# Substitutions in an antibody Fv directed at an acyl carrier protein

Target, an acyl carrier protein from Alphaproteobacteria: MTMEPSVIRQGLETIGMGPVRLNCALEGAELFGSAGLLNSLELVQFITALCELTRIDVEDFIHGGPEGLQGIFANVTALGSFLGTRLSMAMEA

Starting Fv, with heavy (HC) and light (LC) chains each numbered sequentially: VH: EVQLVESGGGLVQPGGSLRLSCAASGFLISNNAIHWVRQAPGKGLEWVASINARNGKTYYADSVKGRFTISADTSKNTAYLQMNSLRAEDTAVYYCARKSIINGSVVFDYWGQGTLVTVSS VL: DIQMTQSPSSLSASVGDRVTITCRASQSISNDLAWYQQKPGKAPKLLIYSASSLQSGVPSRFSGSRSGTDFTLTISSLQPEDFATYYCQQLDSLPLTFGQGTKVEIK

Backbone model:
């Protein structure tokens, strides 16, 4: 099991997401967007939790390249890819 | 128009089997989980099972686990409930319902009209 | 399993009355609570989701509220079409569970 799914689960649990909503997210539901599980406040809380869990700077999420926040948080697969890239880069240091 | 239509209910003897269908229109079941909820005559609502048709993940109430199997055929936009080893307490109207996410909340926003299953000798 | 205790089990009321139905969860379910209306021979109809949000097409006389694990459905001025059975449902955790229902009858 890779670190990204465990970290995503922990982050969602930290912001108080219950098991049913959490399972929706882990099954691929949109995280942030017009039909997303997270509203803007919950997204900020989630980013804060992820920063604490991963040591990724909040600026990397806010300035996450051409994809923006909706791209990074499209679903757990997209978020996992973003996290995996950043964690791999951190380990190279 | 979103619509769910249950079929396959009927009279069966204890120990028998029956397969229910939930035909969906107006949306793709691969985008929503489908749940079965039953209601015994004159009684309340009881959640039975669910399936995420995209990944095939299933969940069951303890009262039916091992006897009922939920499945989906996305090419027919239809979910199924295979009911084996039926008991008198399985007598109920069986509804299928669509799970949706509205403003971040899980809801059952559309229900079928139900199909009656009677288990009696 | 999360038990949903709904009260009263039945009530009698007249058109124009204010009706209050309560539901208590056996543990925290956050705002993951829905209210349904069911008429005889019909499927349940969603009224309120997320404890207090009104479903599209539902009259504004219906409202929901939460205080901790206590949830309330209020009908501010009962209409003839509101005589039905009402159910709460928690959607926080599997198994999904319903209150036992409240039958609202004409007085």

All structures and binding changes are computed rather than measured, and reflect how a structure prediction model rates each variant's interface.

## CDR-H3 and the light-chain loops

Predicted binding by the HC Ile101 to Gly variant falls far behind that of the starting design. In CDR-H3, the isoleucine rests against target Cys24 and Leu37, whereas the glycine variant cannot be placed reliably on the target. Removing the side chain probably costs a hydrophobic anchor and makes the loop more flexible. Ile101 is retained.

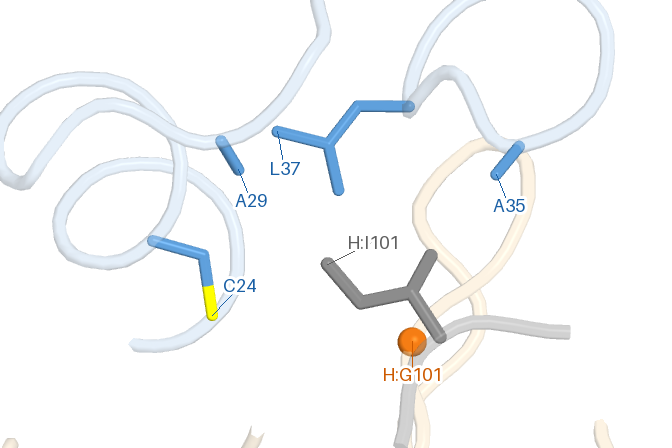
HC Ile101 to Gly, overlaid on the earlier design's pose, with the old side chain in gray, the new residue in orange and target Cys24, Ala29, Ala35 and Leu37 in blue. The close-ups each come from a single predicted structure, whose polar contacts are dashed; the text counts only contacts that most of the models share.

The predicted effect of LC Asp32 to Phe on binding, judged against the starting design, is a large reduction. The CDR-L1 aspartate only grazes target Arg21, and with phenylalanine the model finds no dependable binding arrangement. A rigid aromatic ring may suit this position beside arginine less well than a polar group. The substitution is discarded.

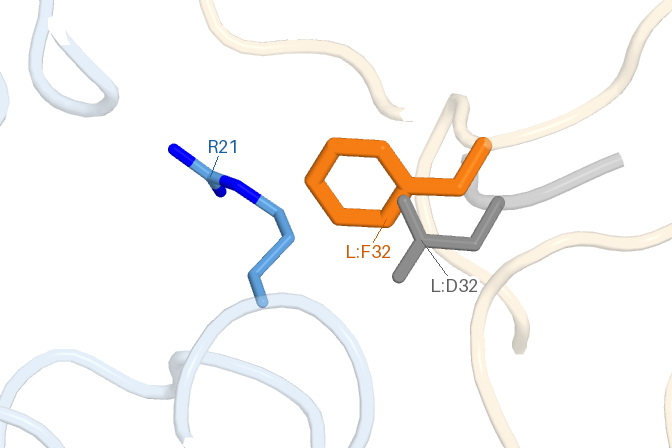
LC Asp32 to Phe, shown with target Arg21.

The modelled grip of the HC Gly104 to Thr variant loosens sharply relative to the starting design. The glycine backbone, in CDR-H3, hydrogen-bonds to target Arg21, but the variant's placement is uncertain. A β-branched side chain plausibly obstructs this close approach or disfavors the backbone shape it requires. Glycine stays.

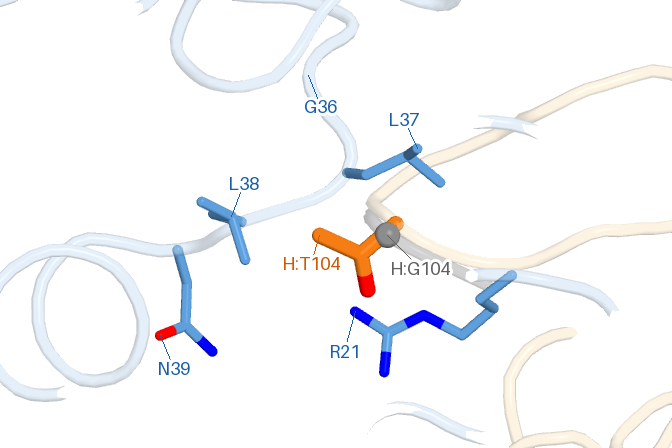
HC Gly104 to Thr, with target Arg21 and Gly36 through Asn39.

Computed binding by the LC Ser93 to Lys variant trails that of the starting design by a wide margin. The CDR-L3 serine lies at the edge of target Pro19 and Val20, and no trustworthy complex emerges with lysine. A long, charged side chain may be hard to accommodate beside these nonpolar residues, and it is not adopted.

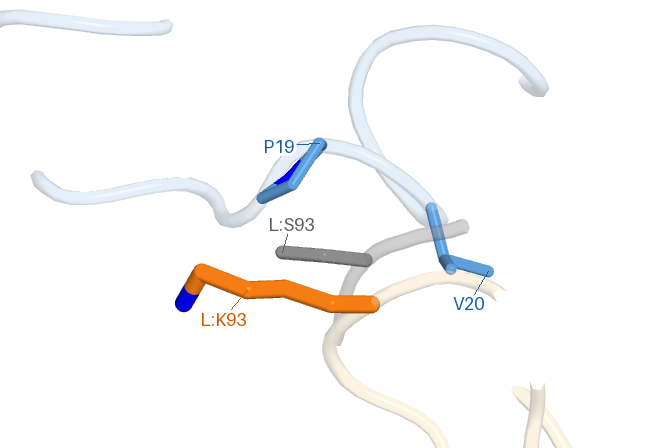
LC Ser93 to Lys, beside target Pro19 and Val20.

HC Gly104 to Asn reduces predicted binding compared with the starting design. The variant's position is too uncertain to tell whether the backbone hydrogen bond to target Arg21 survives. Asparagine adopts glycine-like conformations more readily than threonine, which could explain its smaller penalty, but glycine is still preferred and is kept.

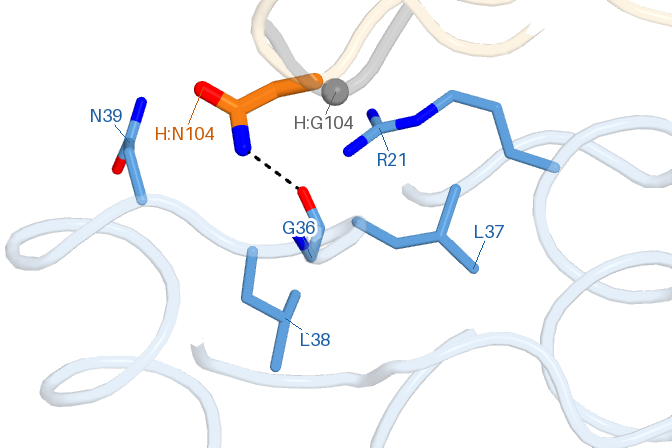
HC Gly104 to Asn, with target Arg21 and Gly36 through Asn39.

The predicted grip of the LC Asp92 to Glu variant neither tightens nor loosens appreciably. Either CDR-L3 residue forms a main-chain hydrogen bond with the backbone of target Val20. Glutamate and the neighboring LC Ser93 also settle against target Pro19, with no evident benefit. Preserving the charge and the backbone bond may account for the similarity. The starting design remains the best so far.

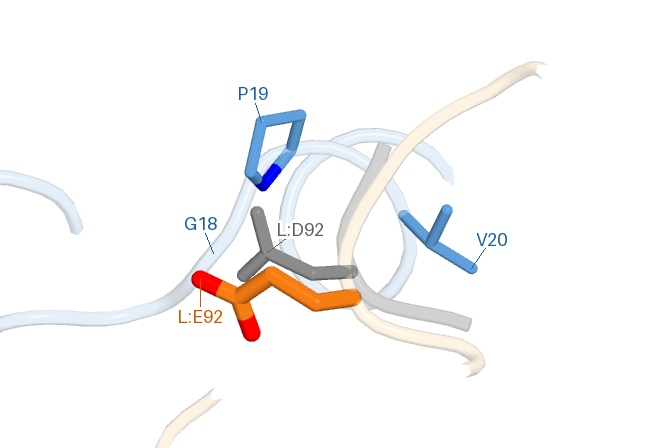
LC Asp92 to Glu, near target Gly18, Pro19 and Val20.

## Positions facing target Val20 to Glu27

Predicted binding by the HC Lys99 to Phe variant surpasses that of the starting design. The CDR-H3 lysine scarcely reaches target Cys24, while phenylalanine packs against both Val20 and Cys24. The ring likely covers this hydrophobic helical surface without the cost of burying a charge. Phe99 is carried forward.

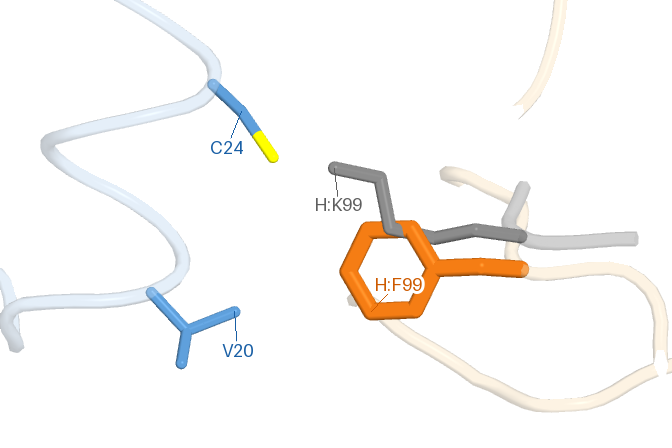
HC Lys99 to Phe, with target Val20 and Cys24.

The computed effect of HC Asn52 to Leu on binding, judged against the best design so far, is a reduction. The CDR-H2 asparagine hydrogen-bonds to target Glu27, which leucine can only lean against. HC Tyr59 gains a hydrogen bond to target Asn23, but HC Ile101 and Val106 lose their packing with target Cys24 and Val20, respectively. The carboxylate appears to prefer a polar partner, and Asn52 stays.

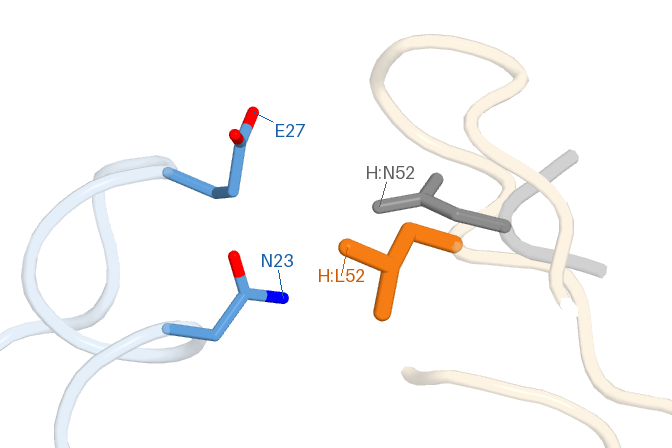
HC Asn52 to Leu, with target Asn23 and Glu27.

The modelled grip of the LC Leu91 to Ile variant is looser than that of the best design so far. Both residues make only marginal contact from CDR-L3 to target Val20, but in the variant HC Val106 no longer packs against that valine. The altered branching may act indirectly, by shifting CDR-H3. Leu91 is retained.

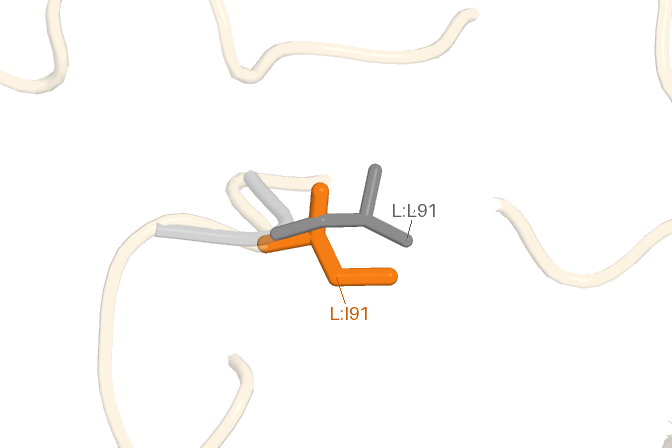
LC Leu91 to Ile, with no target residue near enough to be drawn.

## The target loop from Phe32 to Asn39

Expected binding by the HC Asn103 to Arg variant exceeds that of the best design so far. The CDR-H3 asparagine merely brushes target Gly36, whereas arginine lies against target Asn39 and forms a backbone-to-backbone hydrogen bond with target Ser34. Elsewhere, LC Asp32 gains a salt bridge to target Arg21, and HC Val106 loses its packing with target Val20. The longer side chain plausibly helps CDR-H3 engage this loop. Arg103 is carried forward with Phe99.

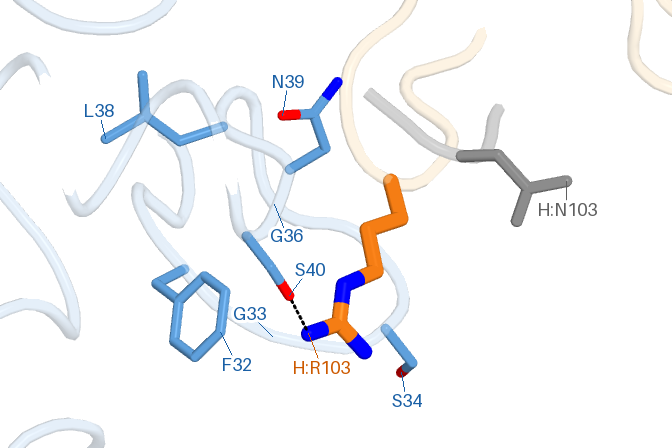
HC Asn103 to Arg, with target residues including Ser34, Gly36 and Asn39.

## Positions around target Pro19, Val20 and Arg21

LC Ser93 to Leu lowers predicted binding relative to the best design so far. Serine by now sits against target Pro19, and leucine does the same. However, the backbone bond from HC Arg103 to target Ser34 disappears, as does the salt bridge from LC Asp32 to target Arg21. Together with the lysine result, this suggests that bulk here disturbs the wider fit. Serine is kept.

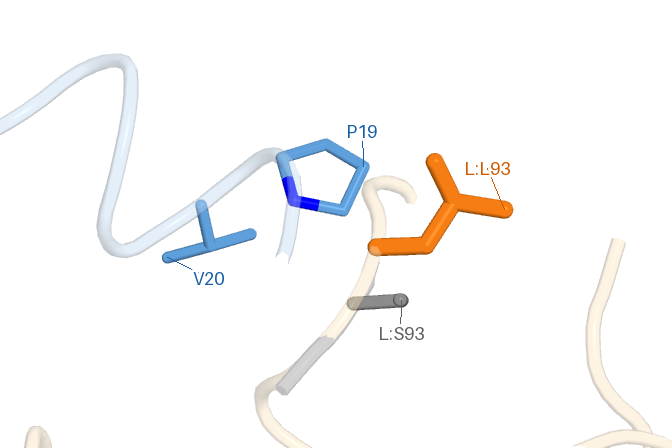
LC Ser93 to Leu, beside target Pro19 and Val20.

The computed grip of the LC Leu91 to Tyr variant loosens greatly compared with the best design so far. Tyrosine, like leucine, hardly meets target Val20, but HC Phe99 loses its packing with target Cys24 and HC Arg103 its backbone bond with target Ser34. As with isoleucine, the losses fall on CDR-H3, suggesting that leucine helps position that loop. Leu91 again stays.

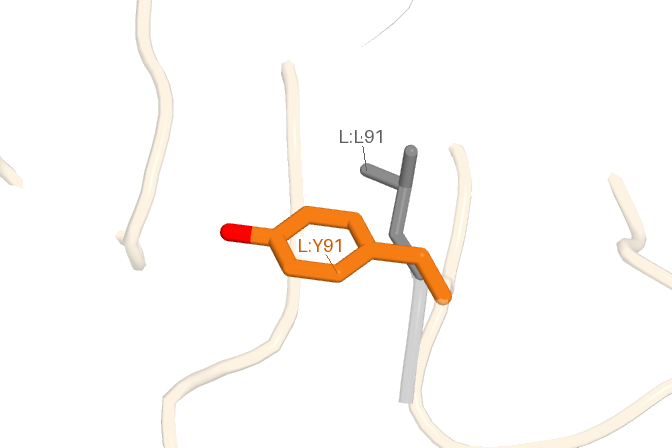
LC Leu91 to Tyr, with no target residue close enough to appear.

Predicted binding by the LC Asp92 to Leu variant lags far behind that of the best design so far. Leucine preserves the backbone bond with target Val20 and adds packing against target Gly18 and Pro19. Yet HC Arg103 and Gly104 lose their backbone bonds to target Ser34 and Gly36, respectively, and the salt bridge between LC Asp32 and target Arg21 breaks. The local gain seems to come at the expense of overall alignment, and Asp92 is retained.

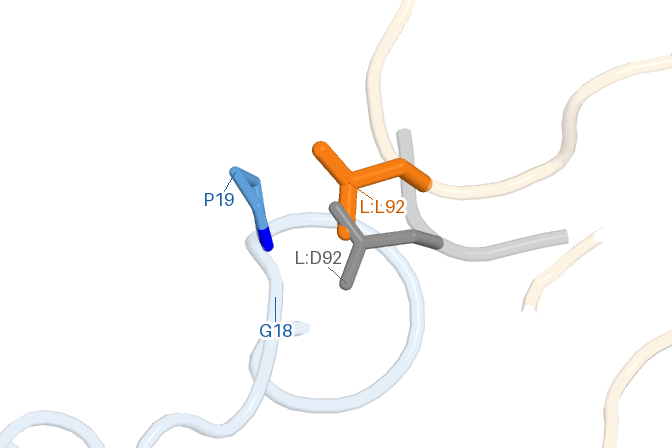
LC Asp92 to Leu, near target Gly18 and Pro19.

The modelled effect of HC Val106 to Trp on binding, judged against the best design so far, is a large reduction. This CDR-H3 valine now rests on target Arg21, while the tryptophan variant has no reliably predicted orientation. The indole is probably too large for the available space. Valine is kept.

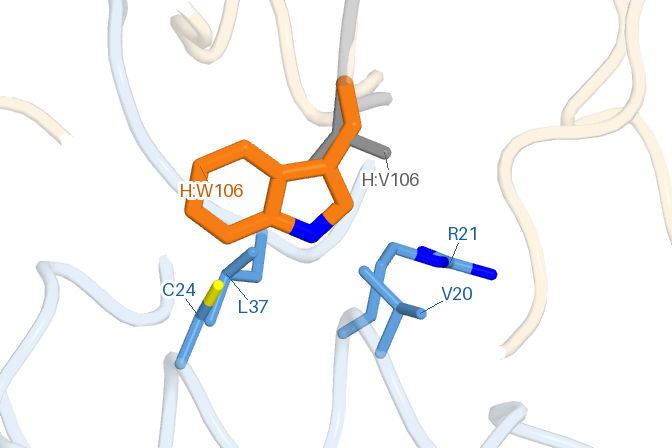
HC Val106 to Trp, overlaid on the earlier design's pose, with target Val20, Arg21, Cys24 and Leu37.

The predicted grip of the LC Asp32 to Gln variant tightens relative to the best design so far. Glutamine packs along target Arg21 in place of the aspartate's salt bridge, and HC Val106 loses its packing with that arginine. These contacts do not readily explain the gain. Given the earlier phenylalanine result, a flexible, neutral polar side chain may simply fit best among those tried. Gln32 is carried forward.

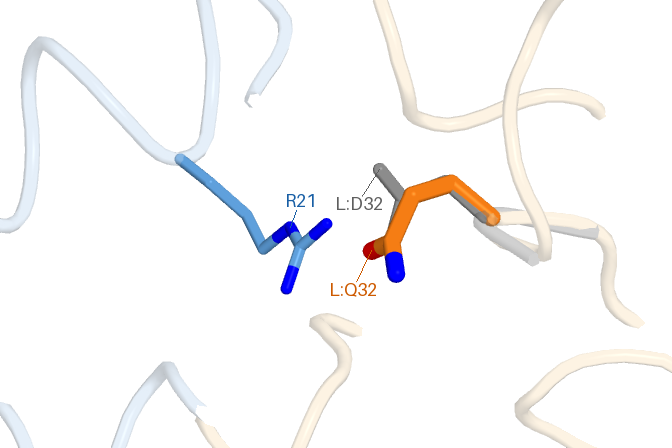
LC Asp32 to Gln, shown with target Arg21.

## The whole interface

The best design overall combines HC Lys99 to Phe, HC Asn103 to Arg and LC Asp32 to Gln. It is predicted to bind far better than the starting design, although confidence in its modelled interface is moderate.

Final Fv: VH: EVQLVESGGGLVQPGGSLRLSCAASGFLISNNAIHWVRQAPGKGLEWVASINARNGKTYYADSVKGRFTISADTSKNTAYLQMNSLRAEDTAVYYCARFSIIRGSVVFDYWGQGTLVTVSS VL: DIQMTQSPSSLSASVGDRVTITCRASQSISNQLAWYQQKPGKAPKLLIYSASSLQSGVPSRFSGSRSGTDFTLTISSLQPEDFATYYCQQLDSLPLTFGQGTKVEIK

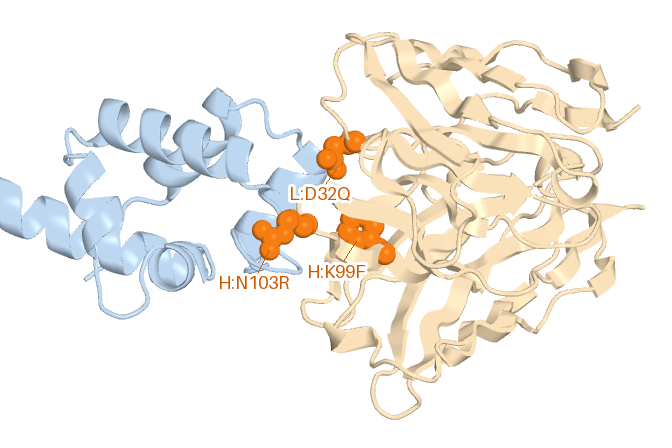
The final complex, with the target in pale blue, the binder in pale orange and side chains that differ from the start as orange spheres.

The predictions favor a binder that covers the target's nonpolar surface with well-fitted hydrophobic side chains: an aromatic HC Phe99 on target Val20 and Cys24, an aliphatic HC Ile101 on target Gly36 and Leu37, and LC Leu94 on target Val20. They also favor close backbone approaches, with HC Gly104 hydrogen-bonding to target Arg21 and Gly36, and an acidic residue at LC position 92 pairing its backbone with that of target Val20.

Polar partners are preferred around these contacts. Target Glu27 accepts hydrogen bonds from HC Asn52 and Asn55 and forms a salt bridge with HC Lys57, while target Asn23 hydrogen-bonds with HC Tyr59; of these binder positions, only 52 is tested by substitution. The long HC Arg103 reaches target Asn39, and the neutral LC Gln32 suits target Arg21 better than an opposite charge does.

The predictions disfavor replacing HC Gly104, stripping the side chain from HC Ile101, reshaping LC Leu91, adding bulk at HC Val106 or LC Ser93, and placing hydrophobic residues at HC position 52 or LC positions 32 and 92. Extra local packing appears worthwhile only when CDR-H3 stays well seated on the target.